Engineer: The target is the putative transcriptional regulator ycf27 from Anaeromyxobacter: MEEHRETAQPKVLLVEDDDDLRVAMAGCLAGAGFDVTLVATGADAVRAALRDHPQVMVIDVMLPDSGGLGVAEALHRYPELERVPVLFTTGLAAPAVKALLAPAPVLFKPFGRRQLLSAVRSAVDPSLASGRAGPSTSAHGSTGSP

The starting minibinder is: DDENFLFTFFLRMIMRMVEKLEKKAPQDEELQEEMQQFRKELEKLEKSNGKLTKKEIYKLERTLIKKLIEFYEAVQSQ

Here is the predicted structure of the unmutated complex.
């Protein structure tokens, strides 16, 4: 019997070594309807990607035990993963990093929930990147936080 | 081992980025020599990768990315 049955939620693999940030990002994405798998290392990222076949990977450029760039490059070794979009996150200097990683999208820390959601949605469905100009239904209080 | 495996792909990505930068500054001989020497160092690291510890790999990745950024900025400033 299959472990998952019919999930309509897009799968996101989140690679972030900072525990607090990883949990916050996962909560944001899950609250927006994404099926999020969390890993803290590059090695776990490759294994999780092969297992789950995510529709997008969100990868920190600066992972302490294996670089996020190495993970992104390694995906090309696996035909089933070579088309998985990658969204990079980073605290590094913006102009050089964005130019060097082009055409991959880059979110610079710090970023807000709206920036994260917009970037992930665009990576999952590229047709949304050009057509969604108006934020019409975004409420300030997306949740009643504890 | 997993860190060493991924470091190989990291090095390959950095080498490709340096190659792109070399094409953007073909007339600057000093910068070309620096980038070529850098690629030689990356090849050496790839060959000795199995001898690197996790701590050394982490430090190297940070150093190599910063050096790549420096090359990018030098190419842009010509």
């Amino acid at each position: 019997m299959e472990e998952h049955r019919e999930t309509a939620q897009p799968k996101v693999l989140l690679v972030e070594d900072d525990d607090d940030l990883r949990v916050a990002m996962a909560g944001c994405l899950a609250g927006a309807g994404f099926d999020v798998t969390l890993v803290a290392t590059g090695a776990d990222a490759v294994r999780a990607a092969l297992r789950d076949h995510p529709q997008v990977m969100v990868i920190d450029v600066m992972l302490p035990d294996s670089g996020g760039l190495g993970v992104a490059e390694a995906l090309h070794r696996y035909p089933e993963l070579e088309r998985v979009p990658v969204l990079f996150t980073t605290g590094l200097a913006a102009p050089a990093v964005k130019a060097l990683l082009a055409p991959a999208p880059v979110l610079f820390k710090p970023f807000g929930r709206r920036q994260l959601l917009s970037a992930v949605r665009s990576a999952v469905d590229p047709s949304l990147a050009s057509g969604r100009a108006g934020p019409s239904t975004s409420a300030h209080g997306s949740t009643g936080s504890p | 081992d997993d860190e060493n495996f991924l470091f190989t792909f990291f090095l390959r990505m950095i080498m490709r980025m340096v190659e792109k930068l070399e094409k953007k500054a073909p007339q600057d001989e000093e910068l070309q020599e620096e980038m070529q020497q850098f690629r030689k160092e990356l090849e050496k690291l790839e060959k000795s990768n199995g001898k690197l510890t996790k701590k050394e790999i982490y430090k190297l990745e940070r150093t190599l990315i910063k050096k790549l950024i420096e090359f990018y900025e030098a190419v842009q400033s010509q």

Analyst: All structures and binding changes here are computed predictions, not measurements.

Engineer: Does Y to L at position 58, in the binder's third helix, tend to improve or spoil binding?

Analyst: It is predicted to spoil it, so the starting design stays the reference. Y58 lies against the target's loop residues L63 and P64. Leucine may cover that loop less well than a broad ring, but the mutant cannot be placed reliably enough to tell.

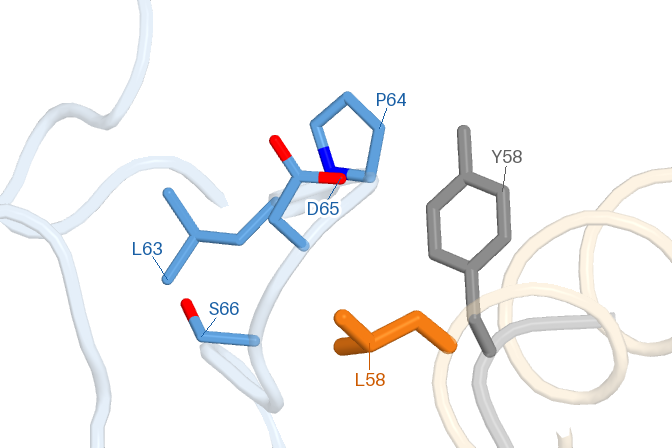
Y to L at position 58 near target L63, P64, D65 and S66, with the old side chain gray, the new one orange and target residues blue. Only one of the repeated predictions is pictured each time, with dashes for its possible hydrogen bonds; the text counts only contacts that most of the models share.

Engineer: How do D to M at position 2 and M to Q at position 13, both in the first helix, alter recognition?

Analyst: Predicted recognition worsens sharply, and both are dropped. D2 touches target A43 and forms a salt bridge with R47, while M13 rests on target L69 and E73. The pair removes a charge and makes a greasy side chain polar. With the mutant's placement uncertain, neither can be singled out.

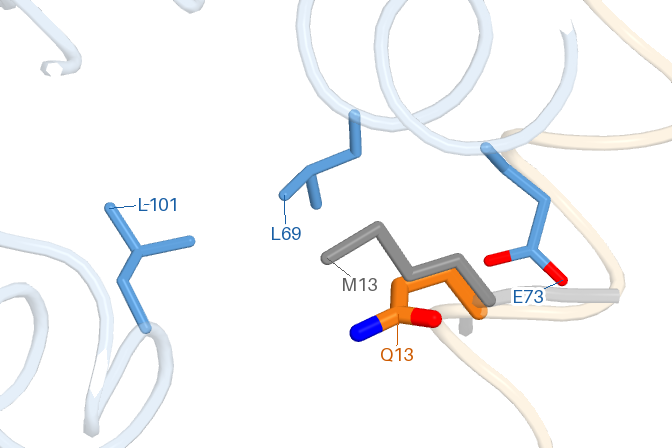
M to Q at position 13, with target L69, E73 and L101.

Engineer: Say what F to T at position 5, F to L at position 10 and Y to F at position 72 do to the interaction.

Analyst: They loosen it greatly in the model. In the reference, F5 meets target R77, F10 meets L69, and Y72 covers A96, A99 and L100. Losing two rings and a hydroxyl could weaken both binding helices, though no dependable structure emerges to show how.

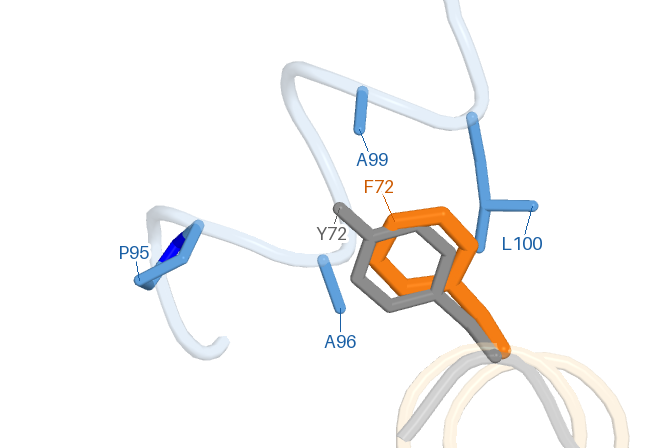
Y to F at position 72, laid onto the earlier design's pose, with target P95, A96, A99 and L100.

Engineer: Do F to L at position 10 and L to A at position 68 favour binding or disfavour it?

Analyst: They are predicted to disfavour it strongly. Both shrink side chains that touch target leucines, L69 for F10 and L100 for L68. That may leave gaps in the hydrophobic contact, but the mutant's binding position is unresolved.

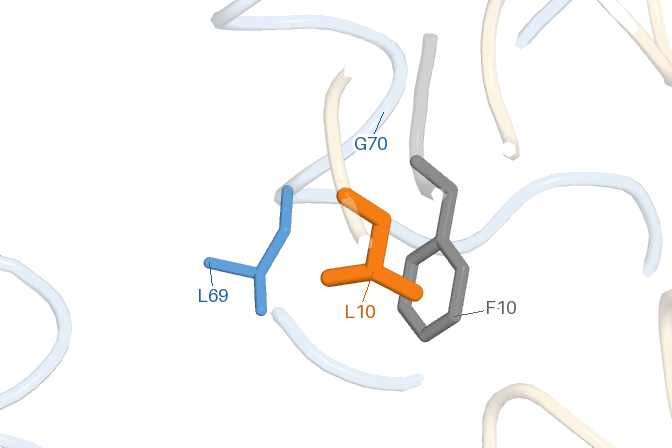
F to L at position 10, with target L69 and G70.

Engineer: Is M to R at position 13 bad news for binding?

Analyst: No, the prediction is neutral, and the reference stays. Arginine touches target L69 and E73 as methionine does, its long carbon stem presumably doing the same job. It makes no salt bridge with E73 in this mutant.

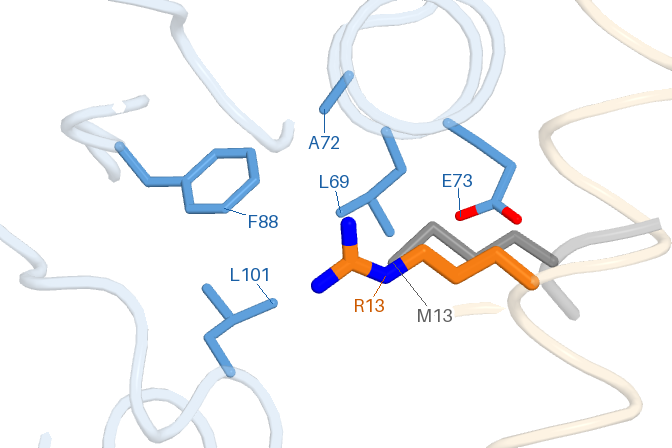
M to R at position 13, with target L69, A72, E73, F88 and L101.

Engineer: Is F to I at position 5 tolerated without loss of affinity?

Analyst: Yes, predicted affinity is about unchanged, and F5 is retained. Isoleucine gives up the ring's contact with target R77, while the binder's Y58 gains one with target M62. The ring seems dispensable here.

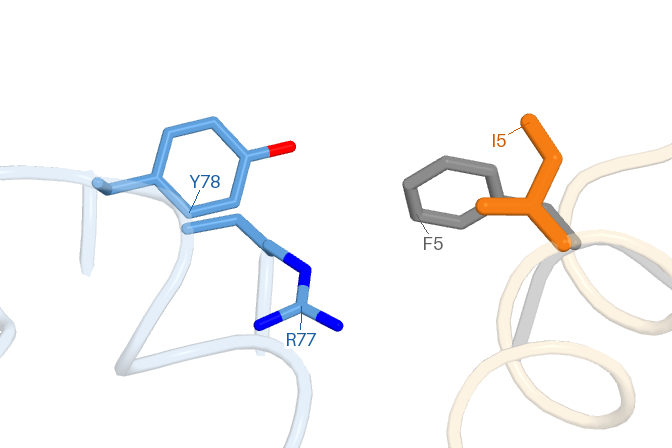
F to I at position 5, with target R77 and Y78.

Engineer: Do M to R at position 13, M to F at position 17 and E to K at position 30 tend to improve or spoil binding?

Analyst: They are predicted to improve it greatly, and this mutant becomes the reference. R13 now forms a salt bridge with target E73 and hydrogen bonds to the backbone of L100 and A102. F17 covers target A99 as well as the L100 that methionine reached. Elsewhere, the binder's I14 meets target L100 and its E61 hydrogen bonds to target S66. Position 30, in the second helix, has no steady contact either way. Since R13 alone is neutral, the larger ring may help seat it, although a contribution from K30 cannot be excluded.

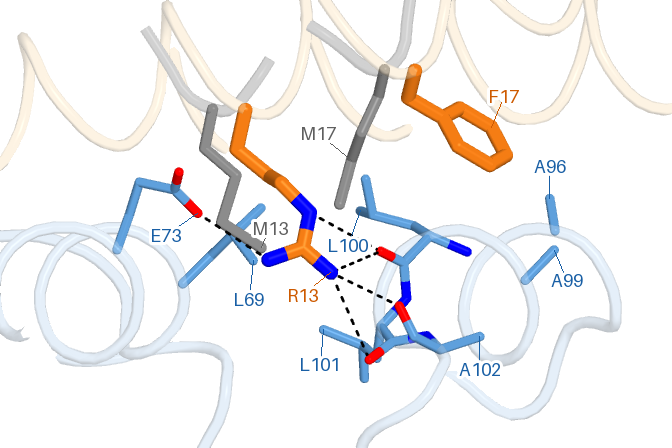
M to R at position 13 and M to F at position 17, with target L69, E73, A96, A99, L100, L101 and A102.

Engineer: How does D to M at position 2, by itself, alter recognition?

Analyst: Predicted recognition improves, and M2 joins the reference. The salt bridge with target R47 goes, but methionine keeps A43 and adds V46, while the binder's I57 reaches target S66. Covering a hydrophobic patch seems worth more than that charge pair. This also casts suspicion on Q13 in the earlier pair, though the background differs.

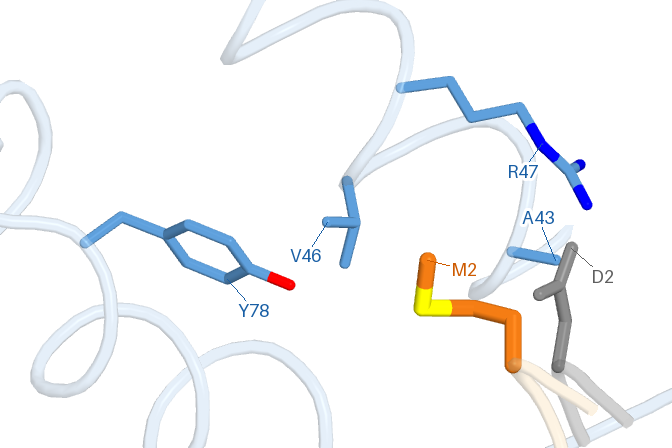
D to M at position 2, with target A43, V46, R47 and Y78.

Engineer: Say what E to N at position 3 and L to I at position 6 do to the interaction.

Analyst: They tighten it in the model, and both enter the reference. E3 puts a negative charge beside target D65. Neutral N3 keeps that contact and hydrogen bonds to target S66 through both backbone and side chain. I6 touches the same target residues as leucine: G42, V46, S66, G70 and V71. The binder's F5 gains target A74, while its I57 and E61 lose links to S66 and its Y58 leaves L63. Relieved repulsion and new hydrogen bonds are plausible causes, but the substitutions are not separated.

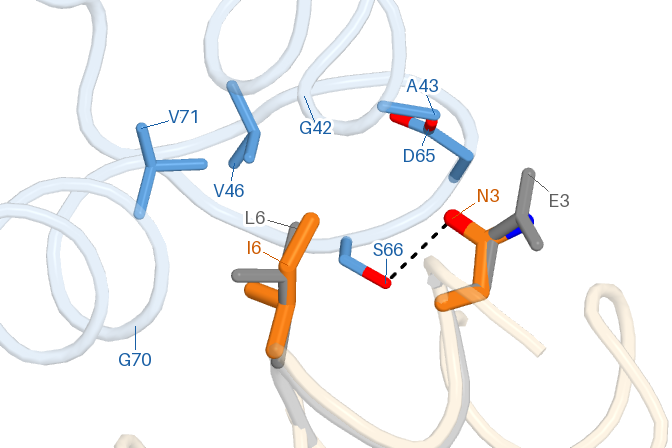
L to I at position 6 and E to N at position 3, with target G42, A43, V46, D65, S66, G70 and V71.

Engineer: Do E to Q at position 56 and T to S at position 63 favour binding or disfavour it?

Analyst: Neither, the prediction suggests, so they are left out. Both sit in the third helix without steadily touching the target, before or after.

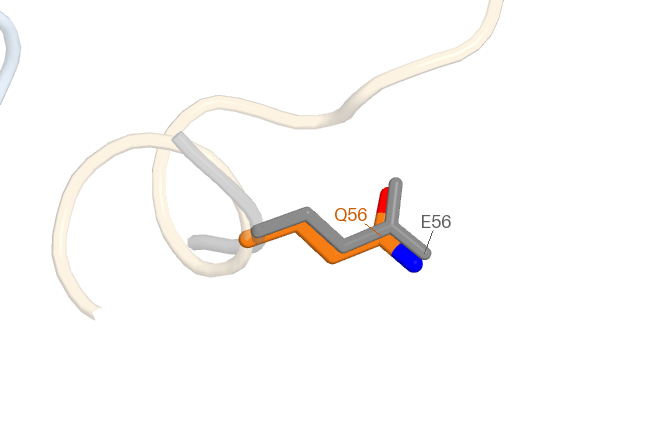
E to Q at position 56, with no target residue close enough to be drawn.

Engineer: Is K to T at position 54 bad news for binding?

Analyst: No, it is predicted to be neutral, and K54 stays. Both side chains touch target D65, so lysine's positive charge appears to add little despite the neighbouring acid.

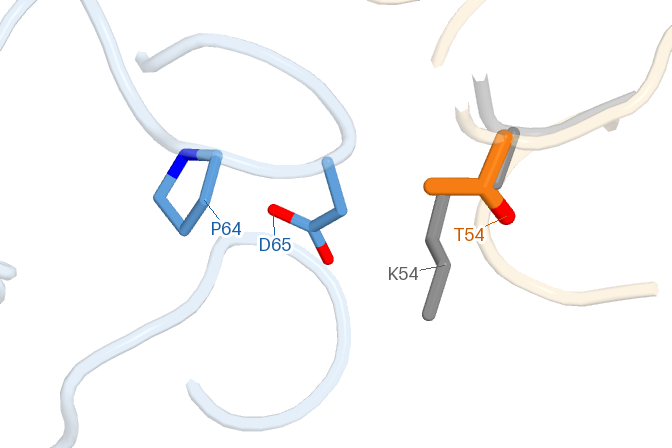
K to T at position 54, with target P64 and D65.

Engineer: Are R to E at position 62 and I to M at position 65 tolerated without loss of affinity?

Analyst: Yes, expected affinity holds, with no gain to carry forward. The binder's E62 only grazes target M62, which arginine lies against. I65 merely brushes target M62, L92 and V97, whereas methionine settles against L100. The binder's Y58 also picks up target M62 and L63, so gains and losses may cancel.

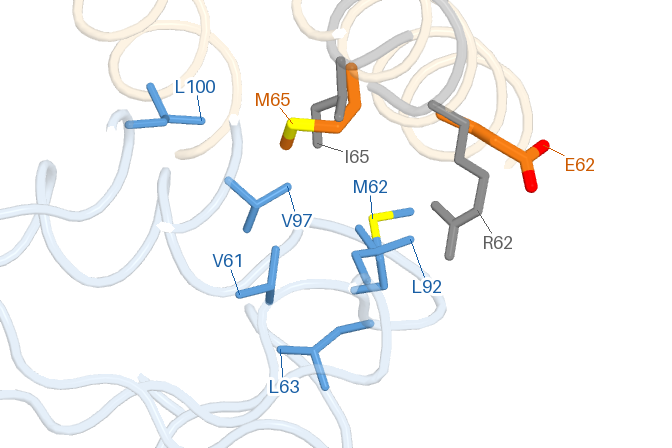
I to M at position 65 and R to E at position 62, with target V61, M62, L63, L92, V97 and L100.

Engineer: Do D to S at position 1, F to L at position 9 and E to L at position 61 tend to improve or spoil binding?

Analyst: They are predicted to spoil it badly. Position 1 stays clear of the target, and L9 still touches target E73, A74 and R77, though with a smaller side chain. L61 sits against target S66 and G67 but cannot make glutamate's hydrogen bond to the G67 backbone. The binder's N3 also loses its bonds to S66, so weaker anchoring on this loop may be part of the cost.

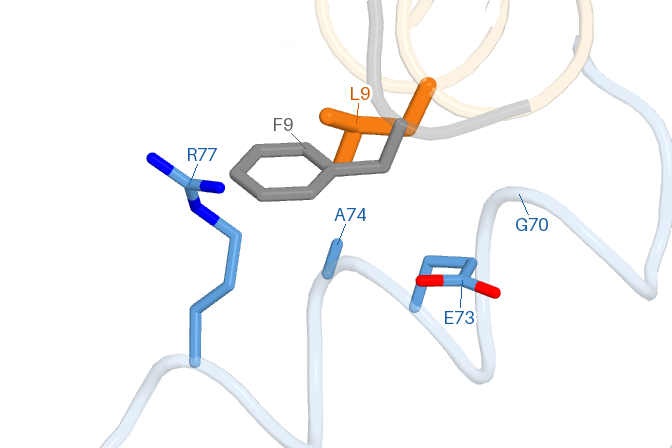
F to L at position 9, with target G70, E73, A74 and R77.

Engineer: How do F to I at position 17 and Y to N at position 72 alter recognition?

Analyst: Recognition is predicted to become much worse. I17 keeps target L100 but loses A99. N72 touches target A96 and L100, where tyrosine spans P95, A96 and A99. The binder's R13 also loses its hydrogen bonds to the backbone of target L100 and A102. This nonpolar target helix seems to suit broad rings, though their separate contributions are unknown.

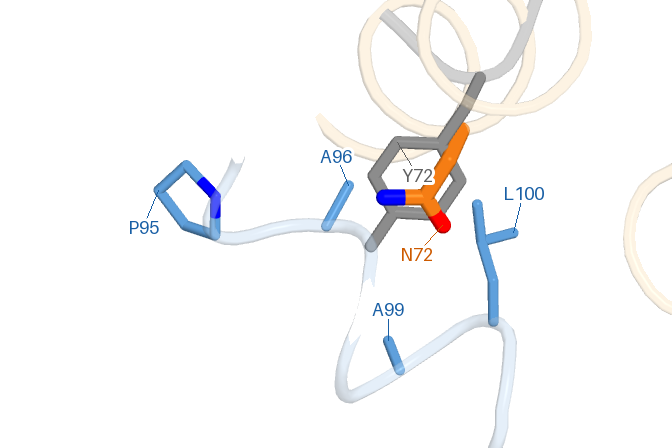
Y to N at position 72, with target P95, A96, A99 and L100.

Engineer: Say what M to F at position 2 and I to T at position 6 do to the interaction.

Analyst: They loosen it greatly in the model. F2 adds target G42 and V71 to A43 and V46. T6 hydrogen bonds to target S66 and keeps G70 and V71, but loses G42 and V46. Meanwhile, the binder's N3 loses its bonds to S66. Threonine may be too small and polar for this site, or the ring may displace the helix.

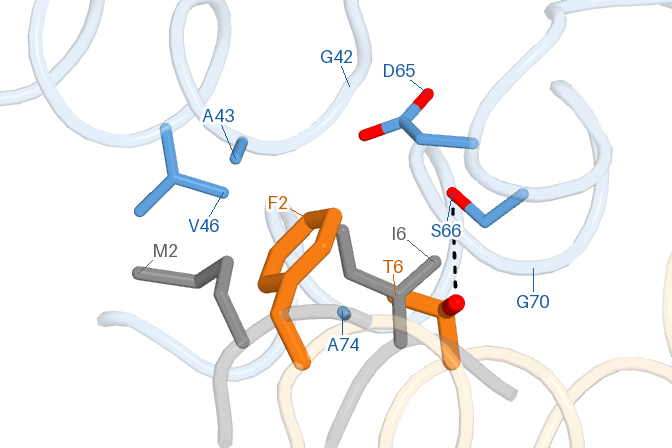
I to T at position 6 and M to F at position 2, with target G42, A43, V46, D65, S66, G70 and A74.

Engineer: Do F to L at position 9, E to L at position 61 and I to M at position 65 favour binding or disfavour it?

Analyst: They are predicted to disfavour it. L9 keeps target E73 and A74 but loses R77, and the bonds from binder positions 61 and 3 to target G67 and S66 disappear again. M65 reaches target L92 and L100, which may explain why the drop is milder than with S1 alongside these leucines.

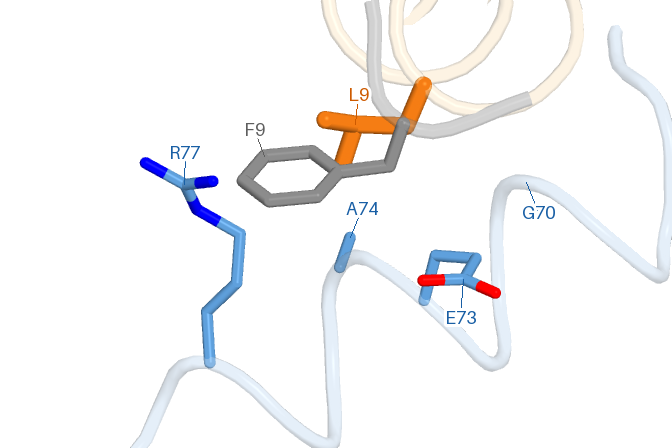
F to L at position 9, with target G70, E73, A74 and R77.

Engineer: Are I to V at position 14 and D to N at position 28 bad news for binding?

Analyst: No, the predicted effect is neutral, and neither is kept. The shorter valine loses isoleucine's contact with target L100, apparently a minor one. Position 28, in a binder loop, stays off the interface.

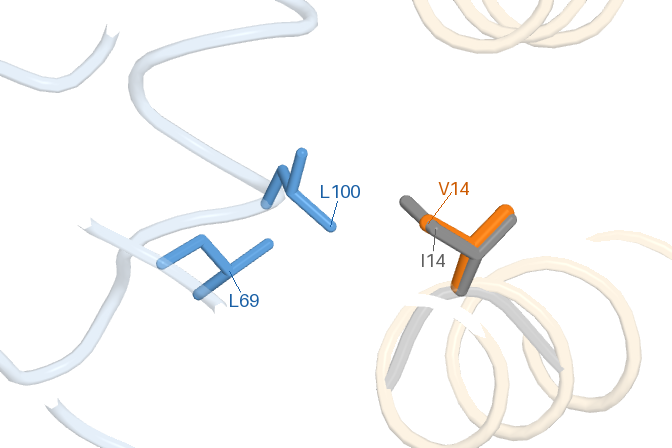
I to V at position 14, with target L69 and L100.

Engineer: Are Q to S at position 32, Y to K at position 58 and E to L at position 61 tolerated without loss of affinity?

Analyst: No, predicted affinity falls. Position 32 has no steady target contact, and K58 touches target P64 as tyrosine does. L61 again lacks the bond to target G67, and the binder's N3 loses its bonds to S66. This happens with F9 intact, which points toward position 61, though losing the tyrosine may contribute.

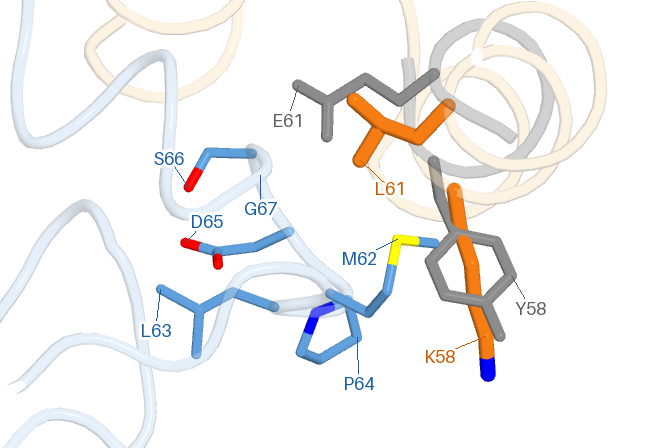
E to L at position 61 and Y to K at position 58, with target M62, L63, P64, D65, S66 and G67.

Engineer: Do F to Y at position 9 and E to P at position 61 tend to improve or spoil binding?

Analyst: They are predicted to spoil it severely. Y9 keeps the ring's contacts with target E73, A74 and R77. P61 touches target S66 but loses the bond to G67, and proline can distort a helix. The binder's N3 loses its bonds to S66, and its K54 leaves target D65. Proline is the likelier cause, though the added hydroxyl is not tested alone.

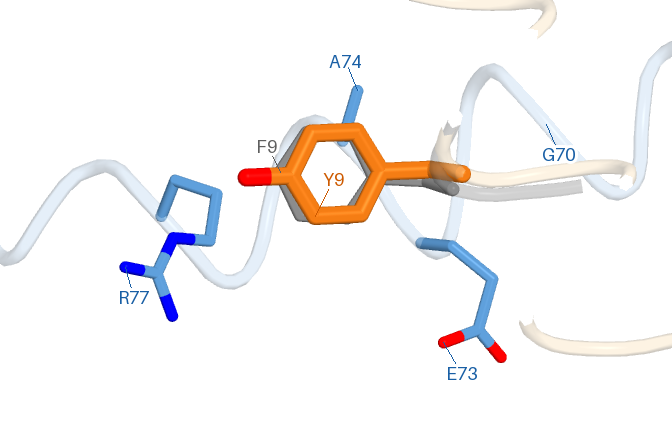
F to Y at position 9, with target G70, E73, A74 and R77.

Engineer: Which design is best overall?

Analyst: The current reference, predicted with a confident interface to bind far better than the start. It carries M2, N3, I6, R13, F17 and K30: DMNNFIFTFFLRRIMRFVEKLEKKAPQDEKLQEEMQQFRKELEKLEKSNGKLTKKEIYKLERTLIKKLIEFYEAVQSQ

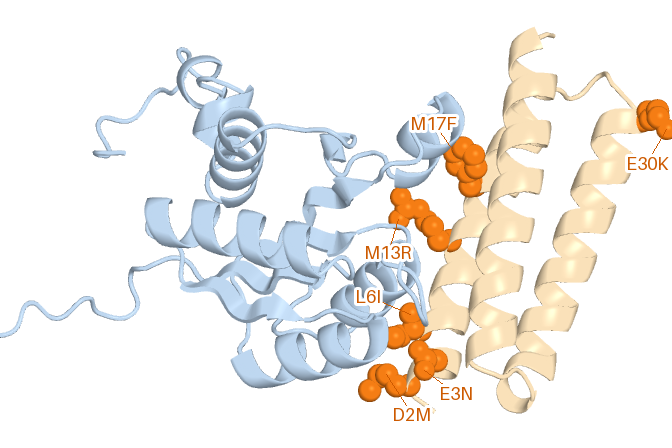
The final complex, with the target pale blue, the binder pale orange and side chains that differ from the start as orange spheres.

Engineer: What does this target want from a binder?

Analyst: The predictions favour hydrophobic coverage from the binder's first and third helices, with well-placed polar anchors. Binder M2 and I6 cover the target patch around V46, F9 lies over A74, and F10 meets L69. F17, L68 and Y72 cover the target helix from P95 to L100, while Y58 rests on P64.

For anchors, they favour neutral N3 bonding to target S66, E61 bonding to the G67 backbone, and R13, in the company of F17, reaching E73 and the backbone of L100 and A102. The binder's R16 also pairs with E73. Binder positions 5, 14, 54, 62 and 65 appear more forgiving.

They argue against an acid beside target D65, leucine at position 58, leucine or proline at position 61, and smaller side chains at positions 6, 9, 10, 17, 68 and 72. Apart from position 58, those warnings come from combined substitutions, so each is an inference.